# Nanobody recognition of a Bacillus subtilis EIIB component

The target was the oligo-beta-mannoside-specific EIIB component of the Bacillus subtilis PTS system.

Target sequence: MKKILLACSSGMSTSLLVTKMKEYAQSIGEEAEIWAVGQDKAKEDMRKADAVLIGPQMSFLKSELQKEADQYNIQVEVIDMMAYGMADGKKAYEQALSLMVNQ

Starting nanobody, numbered sequentially: EVQLVESGGGVVQPGRSLRLSCAASGFTVSENNMHWVRQAPGKGLEWIGNIFYDGSTLYNPSLKSLVTISRDDSTNTLYLQMNSLRAEDTAIYYCARSSPENFLILPGYFDSWGKGTLVTVSS

Co-folded model of the target and the binder:
Amino acid sequence: MKKILLACSSGMSTSLLVTKMKEYAQSIGEEAEIWAVGQDKAKEDMRKADAVLIGPQMSFLKSELQKEADQYNIQVEVIDMMAYGMADGKKAYEQALSLMVNQ
Amino acid sequence: EVQLVESGGGVVQPGRSLRLSCAASGFTVSENNMHWVRQAPGKGLEWIGNIFYDGSTLYNPSLKSLVTISRDDSTNTLYLQMNSLRAEDTAIYYCARSSPENFLILPGYFDSWGKGTLVTVSS
Repeated sequence: MKKILLACSSGMSTSLLVTKMKEYAQSIGEEAEIWAVGQDKAKEDMRKADAVLIGPQMSFLKSELQKEADQYNIQVEVIDMMAYGMADGKKAYEQALSLMVNQ
Repeated sequence: EVQLVESGGGVVQPGRSLRLSCAASGFTVSENNMHWVRQAPGKGLEWIGNIFYDGSTLYNPSLKSLVTISRDDSTNTLYLQMNSLRAEDTAIYYCARSSPENFLILPGYFDSWGKGTLVTVSS
């Protein structure tokens, strides 16, 4: 079971992307837990995740979140801007998987 | 009252350049994300690109080398510069707005639209 956390401050854009990521994972027969939280819960929730994607509006927090994520041996990366804007679930899901391979 | 009025459309020969304008009223363009979208005859909406409230731009990769989006905050106006126009660029061109916290570039999620301006690329 792959566990992917999205750390985003926007509700609508993030909710749509999470839905599209879940749809893509299901379409290729993969089990994934995908959820989103705001800045205030990102550090708490990341211990439950295998990878963390950050929304573009929170990109300034990447260093801080990566320092916390290092405790759990988790990689943190900003979501590709085109993938975020298009709600491209496949591209975002594959970006998250790429972070797990680098462990 | 929020209004967006496009202008600068018309008939233009292939290979030429054209600049479209979008005059905004009832809101400040630099406090919002602003988009250009087009619709060719018989086709769906195609997002061209945007300028985010912070001034950064994003473009449809298929059009990136042909278009430039800018704004003039002093006149509250959005611009679309199009170069090397082709027959397939014939379309109604719309400007649209989304709130600064909305990073989607999908036309169904834009909250205000102009009525559009027709560009016909023909010899």

All structures and outcomes here were computed predictions, not laboratory measurements.

## V29F, F52W, G108E and Y109F

The candidate carrying V29F, F52W, G108E and Y109F gave a predicted loss against the starting design, which remained the baseline. In the binder's CDR3 loop, Y109 had touched target M12 and L16, whereas F109 reached only M12. W52 in CDR2 still met target M81, and positions 29 and 108 made no lasting contact. Binder P61 and N102 also lost their packing, so no single swap could be blamed.

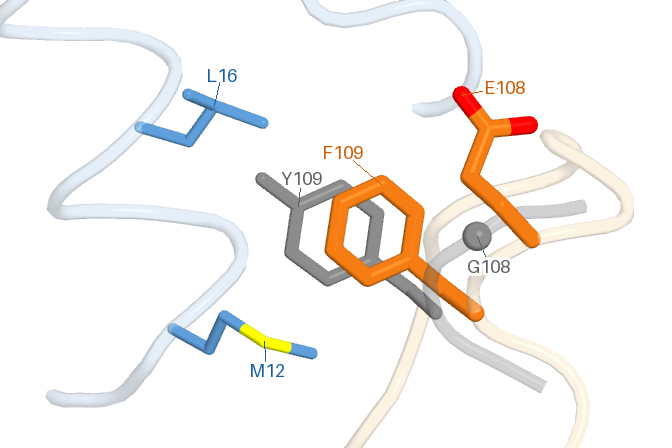
Y109F and G108E with target M12 and L16; old side chains are gray, new ones orange and target residues blue. Dashes in these pictures mark polar contacts in a single prediction; the text goes by what most predictions agree on, which may be fewer bonds.

## D54F, I105V and D111Q

Together, D54F, I105V and D111Q left predicted binding about the same and were not adopted. F54 gave CDR2 a new contact with target M81, and binder Y53 gained a hydrogen bond to target Q57. The shorter V105 kept its backbone bond to target G85 but no longer reached M82, while binder F103 lost its bond to target S13. These changes may have offset one another.

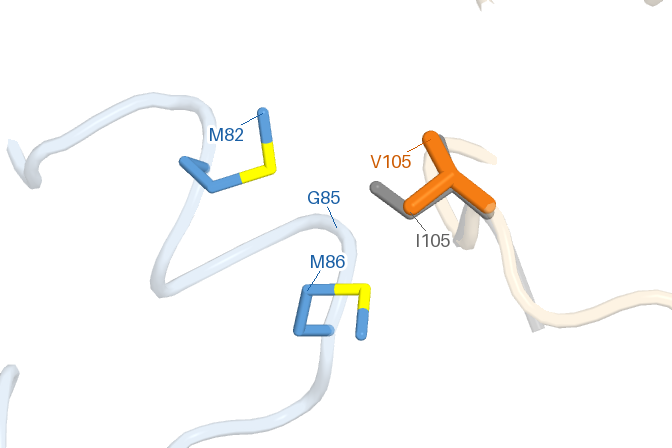
I105V with target M82, G85 and M86.

## E101A, F103L and Y109I

The CDR3 swaps E101A, F103L and Y109I were predicted to impair binding severely, leaving no reliable pose. Binder F103 had rested against target P56, Q57 and Y84, and Y109 against target M12 and L16. Removing both rings plausibly cost the loop too much packing surface.

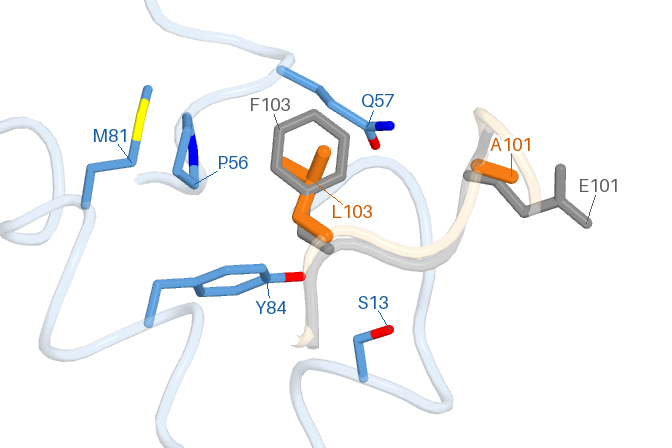
F103L and E101A with target S13, P56, Q57, M81 and Y84.

## G55D, N102V, I105V and L106F

A large predicted loss followed G55D, N102V, I105V and L106F. Binder N102 had contacted target M12, and L106 target M86, but the new complex was too uncertain to interpret. Since V105 had been tolerated earlier, suspicion fell on the other swaps or their combination.

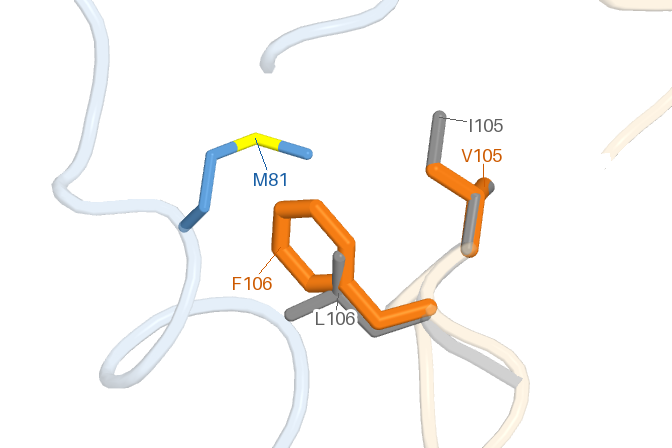
I105V and L106F with target M81, the old binder overlaid on the new pose.

## L104Q, I105L, L106P and Y109V

Combining L104Q, I105L, L106P and Y109V produced a large predicted loss, and the binder could not be placed with confidence. Glutamine put a polar group where L104 had met target S13 and L16. Proline may also have distorted the loop beside its backbone bond to target G85.

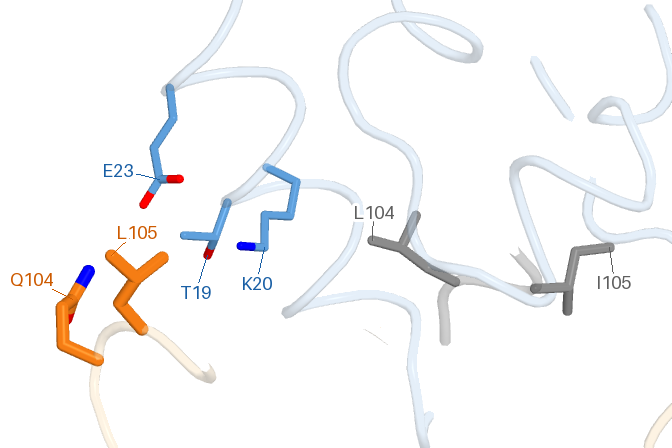
I105L and L104Q with target T19, K20 and E23, the old binder superposed on the new pose.

## F52Y, I105T, L106I and Y109I

With F52Y, I105T, L106I and Y109I, the predicted loss was large and the pose doubtful. Binder F52 had lain against target M81, and I105 against target M82, G85 and M86. Added hydroxyls may have suited this nonpolar surface poorly, although the isoleucine swaps could also have contributed.

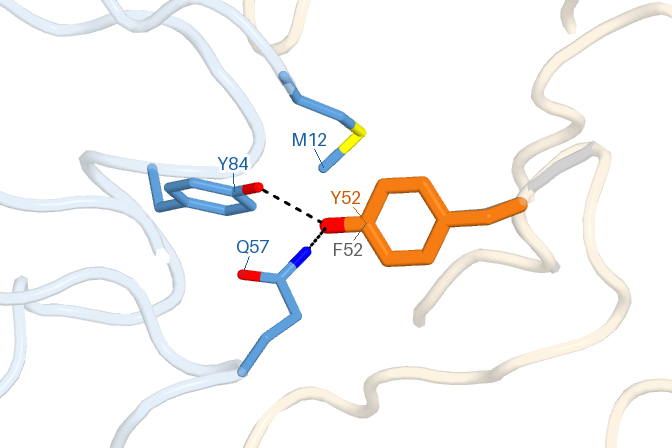
F52Y with target M12, Q57 and Y84, the old binder overlaid on the new pose.

## S56I, E101D, L104A and I105V

The set S56I, E101D, L104A and I105V was predicted to impair binding greatly. No dependable pose emerged. One possible cause was that alanine was too short to replace binder L104 against target S13 and L16, but that swap was not tested alone.

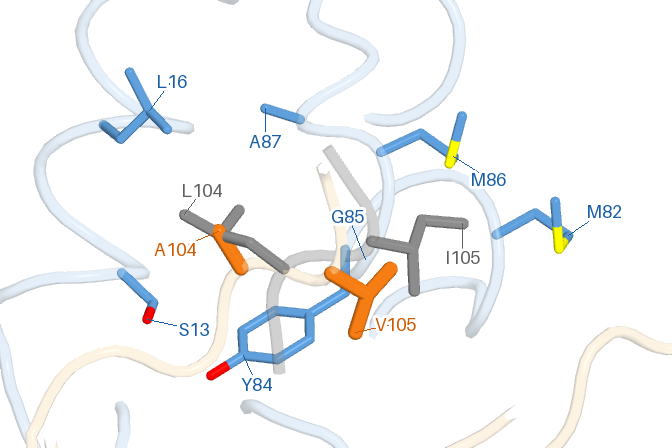
L104A and I105V with target S13, L16, M82 and Y84 through A87.

## L104V, I105W and L106I

The adjacent swaps L104V, I105W and L106I brought a large predicted loss, with the binder's placement unresolved. The original stretch had spanned target S13, L16, M82, G85 and M86. All the replacements were hydrophobic, which suggested that size and branching mattered here too.

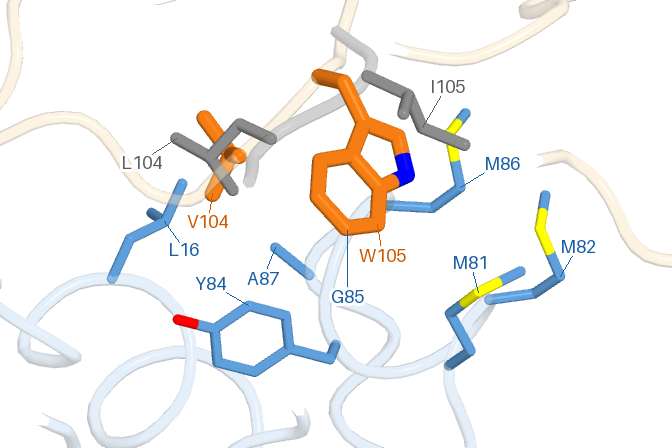
I105W and L104V with target L16, M81, M82 and Y84 through A87.

## E101D, N102V, I105V and D111Q

Introducing E101D, N102V, I105V and D111Q led to a predicted loss. D101 preserved the backbone hydrogen bond to target S10, but V102 only grazed target M12, where asparagine had packed. Target M82 lost contact with binder positions 61 and 105. New packing by binder W47 and F103 apparently did not compensate.

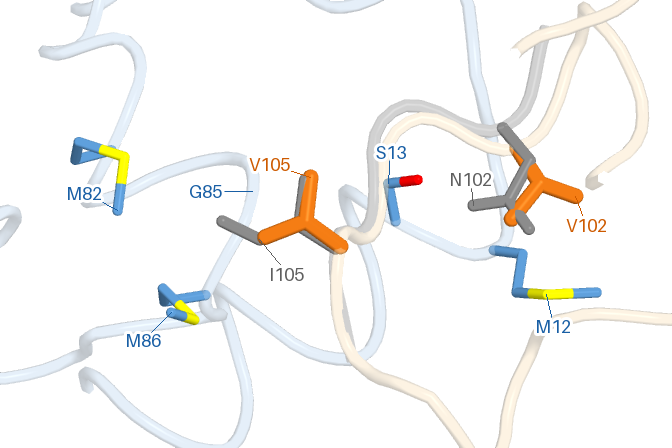
I105V and N102V with target M12, S13, M82, G85 and M86.

## S99D and F103S

The pair S99D and F103S was predicted to impair binding sharply, so the starting design was still the baseline. Binder S99 had made no stable contact, whereas F103 had covered target P56, Q57 and Y84. Serine probably left that patch exposed, though there was no trustworthy pose to confirm it.

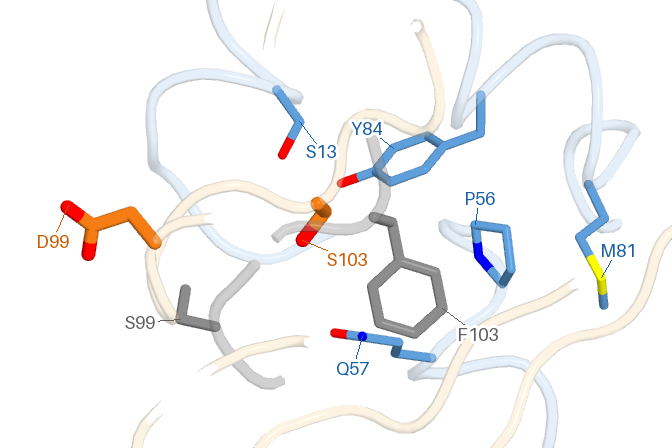
F103S and S99D with target S13, P56, Q57, M81 and Y84.

## F52W, D54F, E101D and I105V

The candidate with F52W, D54F, E101D and I105V gave a predicted gain and became the baseline. W52 stayed on target M81, while F54 laid a ring against target P56 and Q57, which the aspartate had not engaged. The backbone hydrogen bond at binder position 101 moved from target S10 to S13, and V105 retained target G85 and M86. Binder L104 added target M12, although W47 and Y109 shed some packing.

Each swap had already appeared in a neutral or losing candidate, so the benefit seemed to depend on the combination.

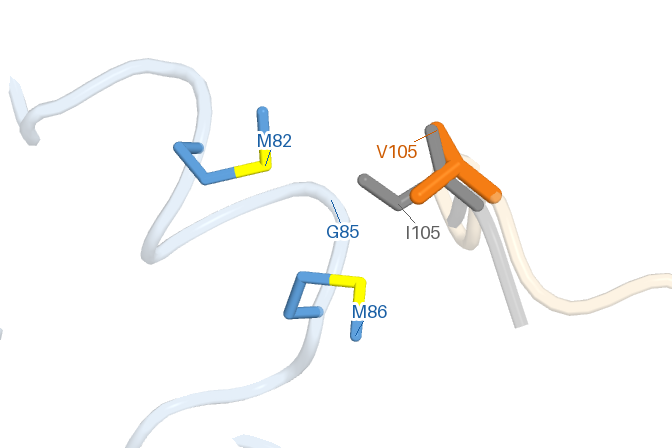
I105V beside target M82, G85 and M86.

## W52F and L104F

Making the reversion W52F alongside L104F caused a large predicted loss. F52 still touched target M81, but F104 lacked leucine's contact with target M12. Binder Y109 also left M12, and F103 lost its hydrogen bond to target S13. The bulkier residue at 104 may have displaced CDR3, though the reversion could have shared responsibility.

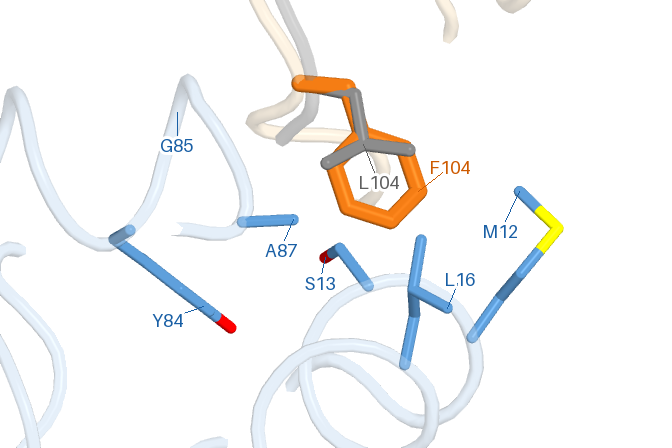
L104F with target M12, S13, L16, Y84, G85 and A87.

## N102T and V105Q

N102T with V105Q was predicted to impair binding heavily, and no credible arrangement remained. Binder N102 had only brushed target M12 and S13 in this baseline, whereas V105 had sat against target G85 and M86. A long, polar glutamine was plausibly a poor substitute for that compact hydrophobic group.

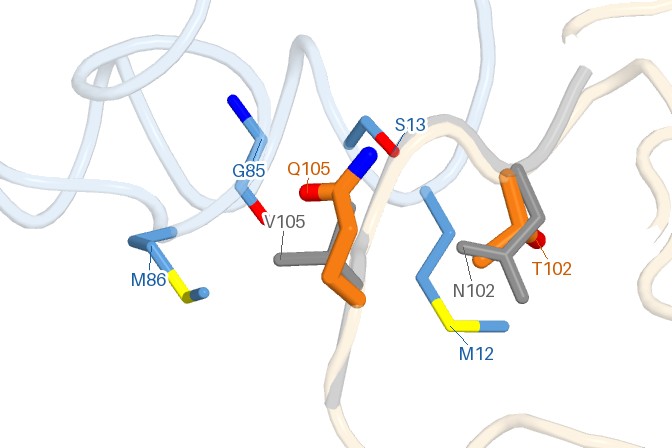
V105Q and N102T with target M12, S13, G85 and M86.

## S99D and F103S

Applied to the current baseline, S99D and F103S yielded a predicted gain and were carried forward. S103 gave up the ring's contact with target Q57 but kept the backbone bond to S13 and added hydrogen bonds to target S13 and Y84. Binder W52 now also reached Y84, while D99 formed no persistent contact.

The same pair had caused a large predicted loss in the starting design. A likely difference was that binder F54 now covered target P56 and Q57, freeing position 103 for a small polar residue.

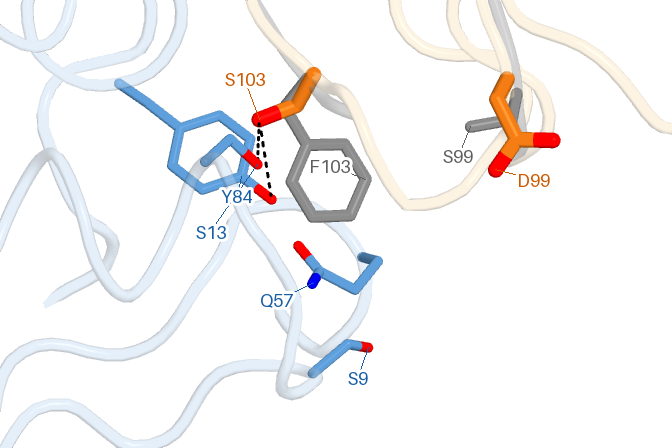
F103S and S99D with target S9, S13, Q57 and Y84.

## V29I, S56I and G108E

V29I, S56I and G108E were together predicted to improve binding, and all entered the baseline. In CDR2, S56 had scarcely reached target M81, but the larger, nonpolar I56 settled against both P56 and M81 of the target. Framework W47 regained target M82. Binder positions 29 and 108 had no consistent contact, making I56 the likeliest contributor, though this was not isolated.

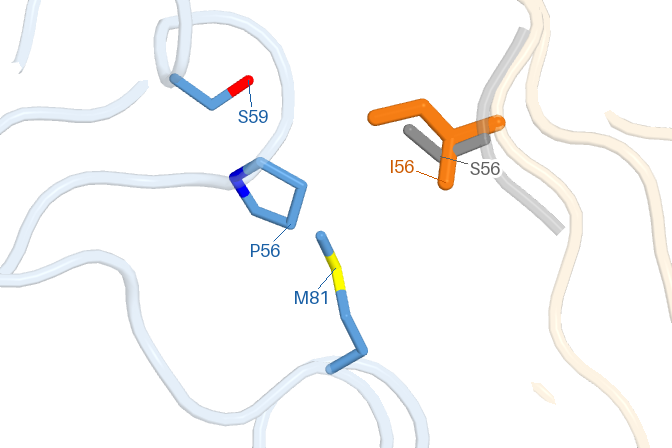
S56I with target P56, S59 and M81.

## D101L and L106W

Swapping in D101L and L106W resulted in a large predicted loss and an unreliable pose. D101 had made hydrogen bonds involving backbone atoms with target M12 and S13, and L106 had leaned on target M86. Leucine may have been unsuited to the polar site, or tryptophan too large for its position.

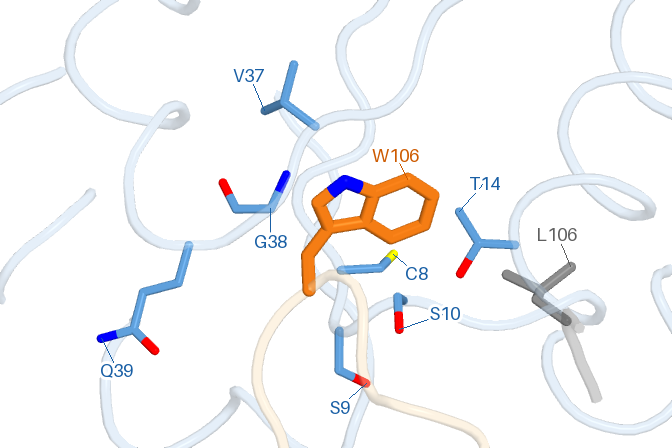
L106W with target C8 through S10, T14 and V37 through Q39, the old binder overlaid on the new pose.

## V105L and D111Q

V105L and D111Q gave a predicted loss, leaving the baseline unchanged. L105 reproduced valine's contacts with target G85 and M86, and Q111 did not engage the target. Binder W47 gained target M86, but W52 lost target Y84 and L104 lost target M12. The longer leucine may have shifted the surrounding fit.

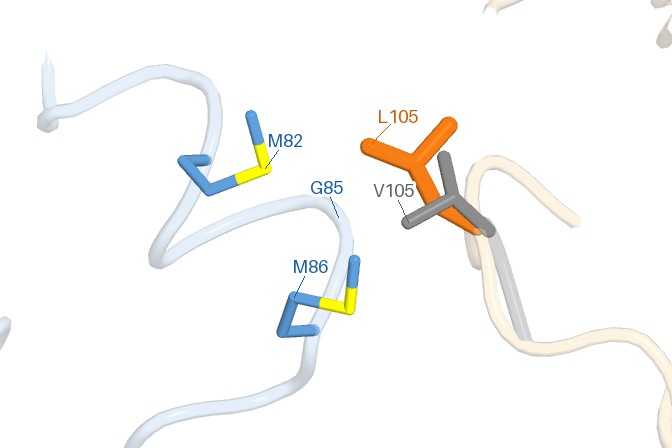
V105L with target M82, G85 and M86.

## The resulting design

The best design carried V29I, F52W, D54F, S56I, S99D, E101D, F103S, I105V and G108E. It showed a large predicted gain over the start, with a confidently modelled interface.

Final sequence: EVQLVESGGGVVQPGRSLRLSCAASGFTISENNMHWVRQAPGKGLEWIGNIWYFGITLYNPSLKSLVTISRDDSTNTLYLQMNSLRAEDTAIYYCARSDPDNSLVLPEYFDSWGKGTLVTVSS

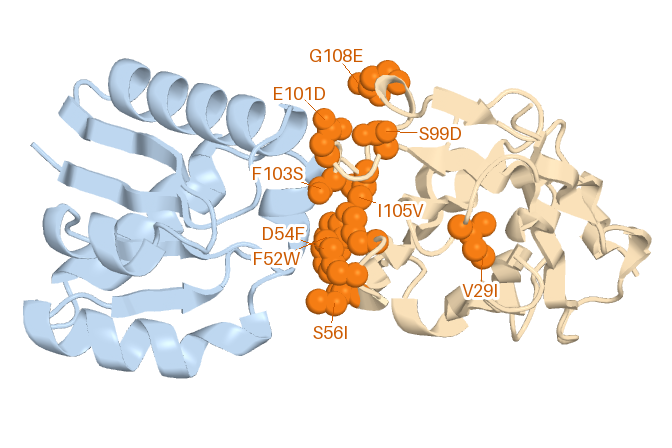
The final complex, with the target pale blue, the binder pale orange and side chains changed from the start as orange spheres.

## What the target favored

The predictions favored broad hydrophobic cover from CDR2 and the framework: aromatic W52 and F54 with aliphatic I56 over target P56, Q57, M81 and Y84, and W47, L58 and P61 around target M82.

In CDR3, they favored polar D101 and N102 beside target M12 and S13, and a small hydrogen-bonding S103 between target S13 and Y84. Moderately sized aliphatic residues followed: L104 against target M12, S13 and L16, V105 bonded through its backbone to target G85, and L106 on target M86. Aromatic Y109 added cover for target M12.

Although the swaps were always tested in groups, the predictions argued against replacing L104, L106 or Y109, placing polar or bulky residues at 105, or making 101 or 102 nonpolar. Removing the ring at 103 was favored only in a background where another ring already covered target P56 and Q57.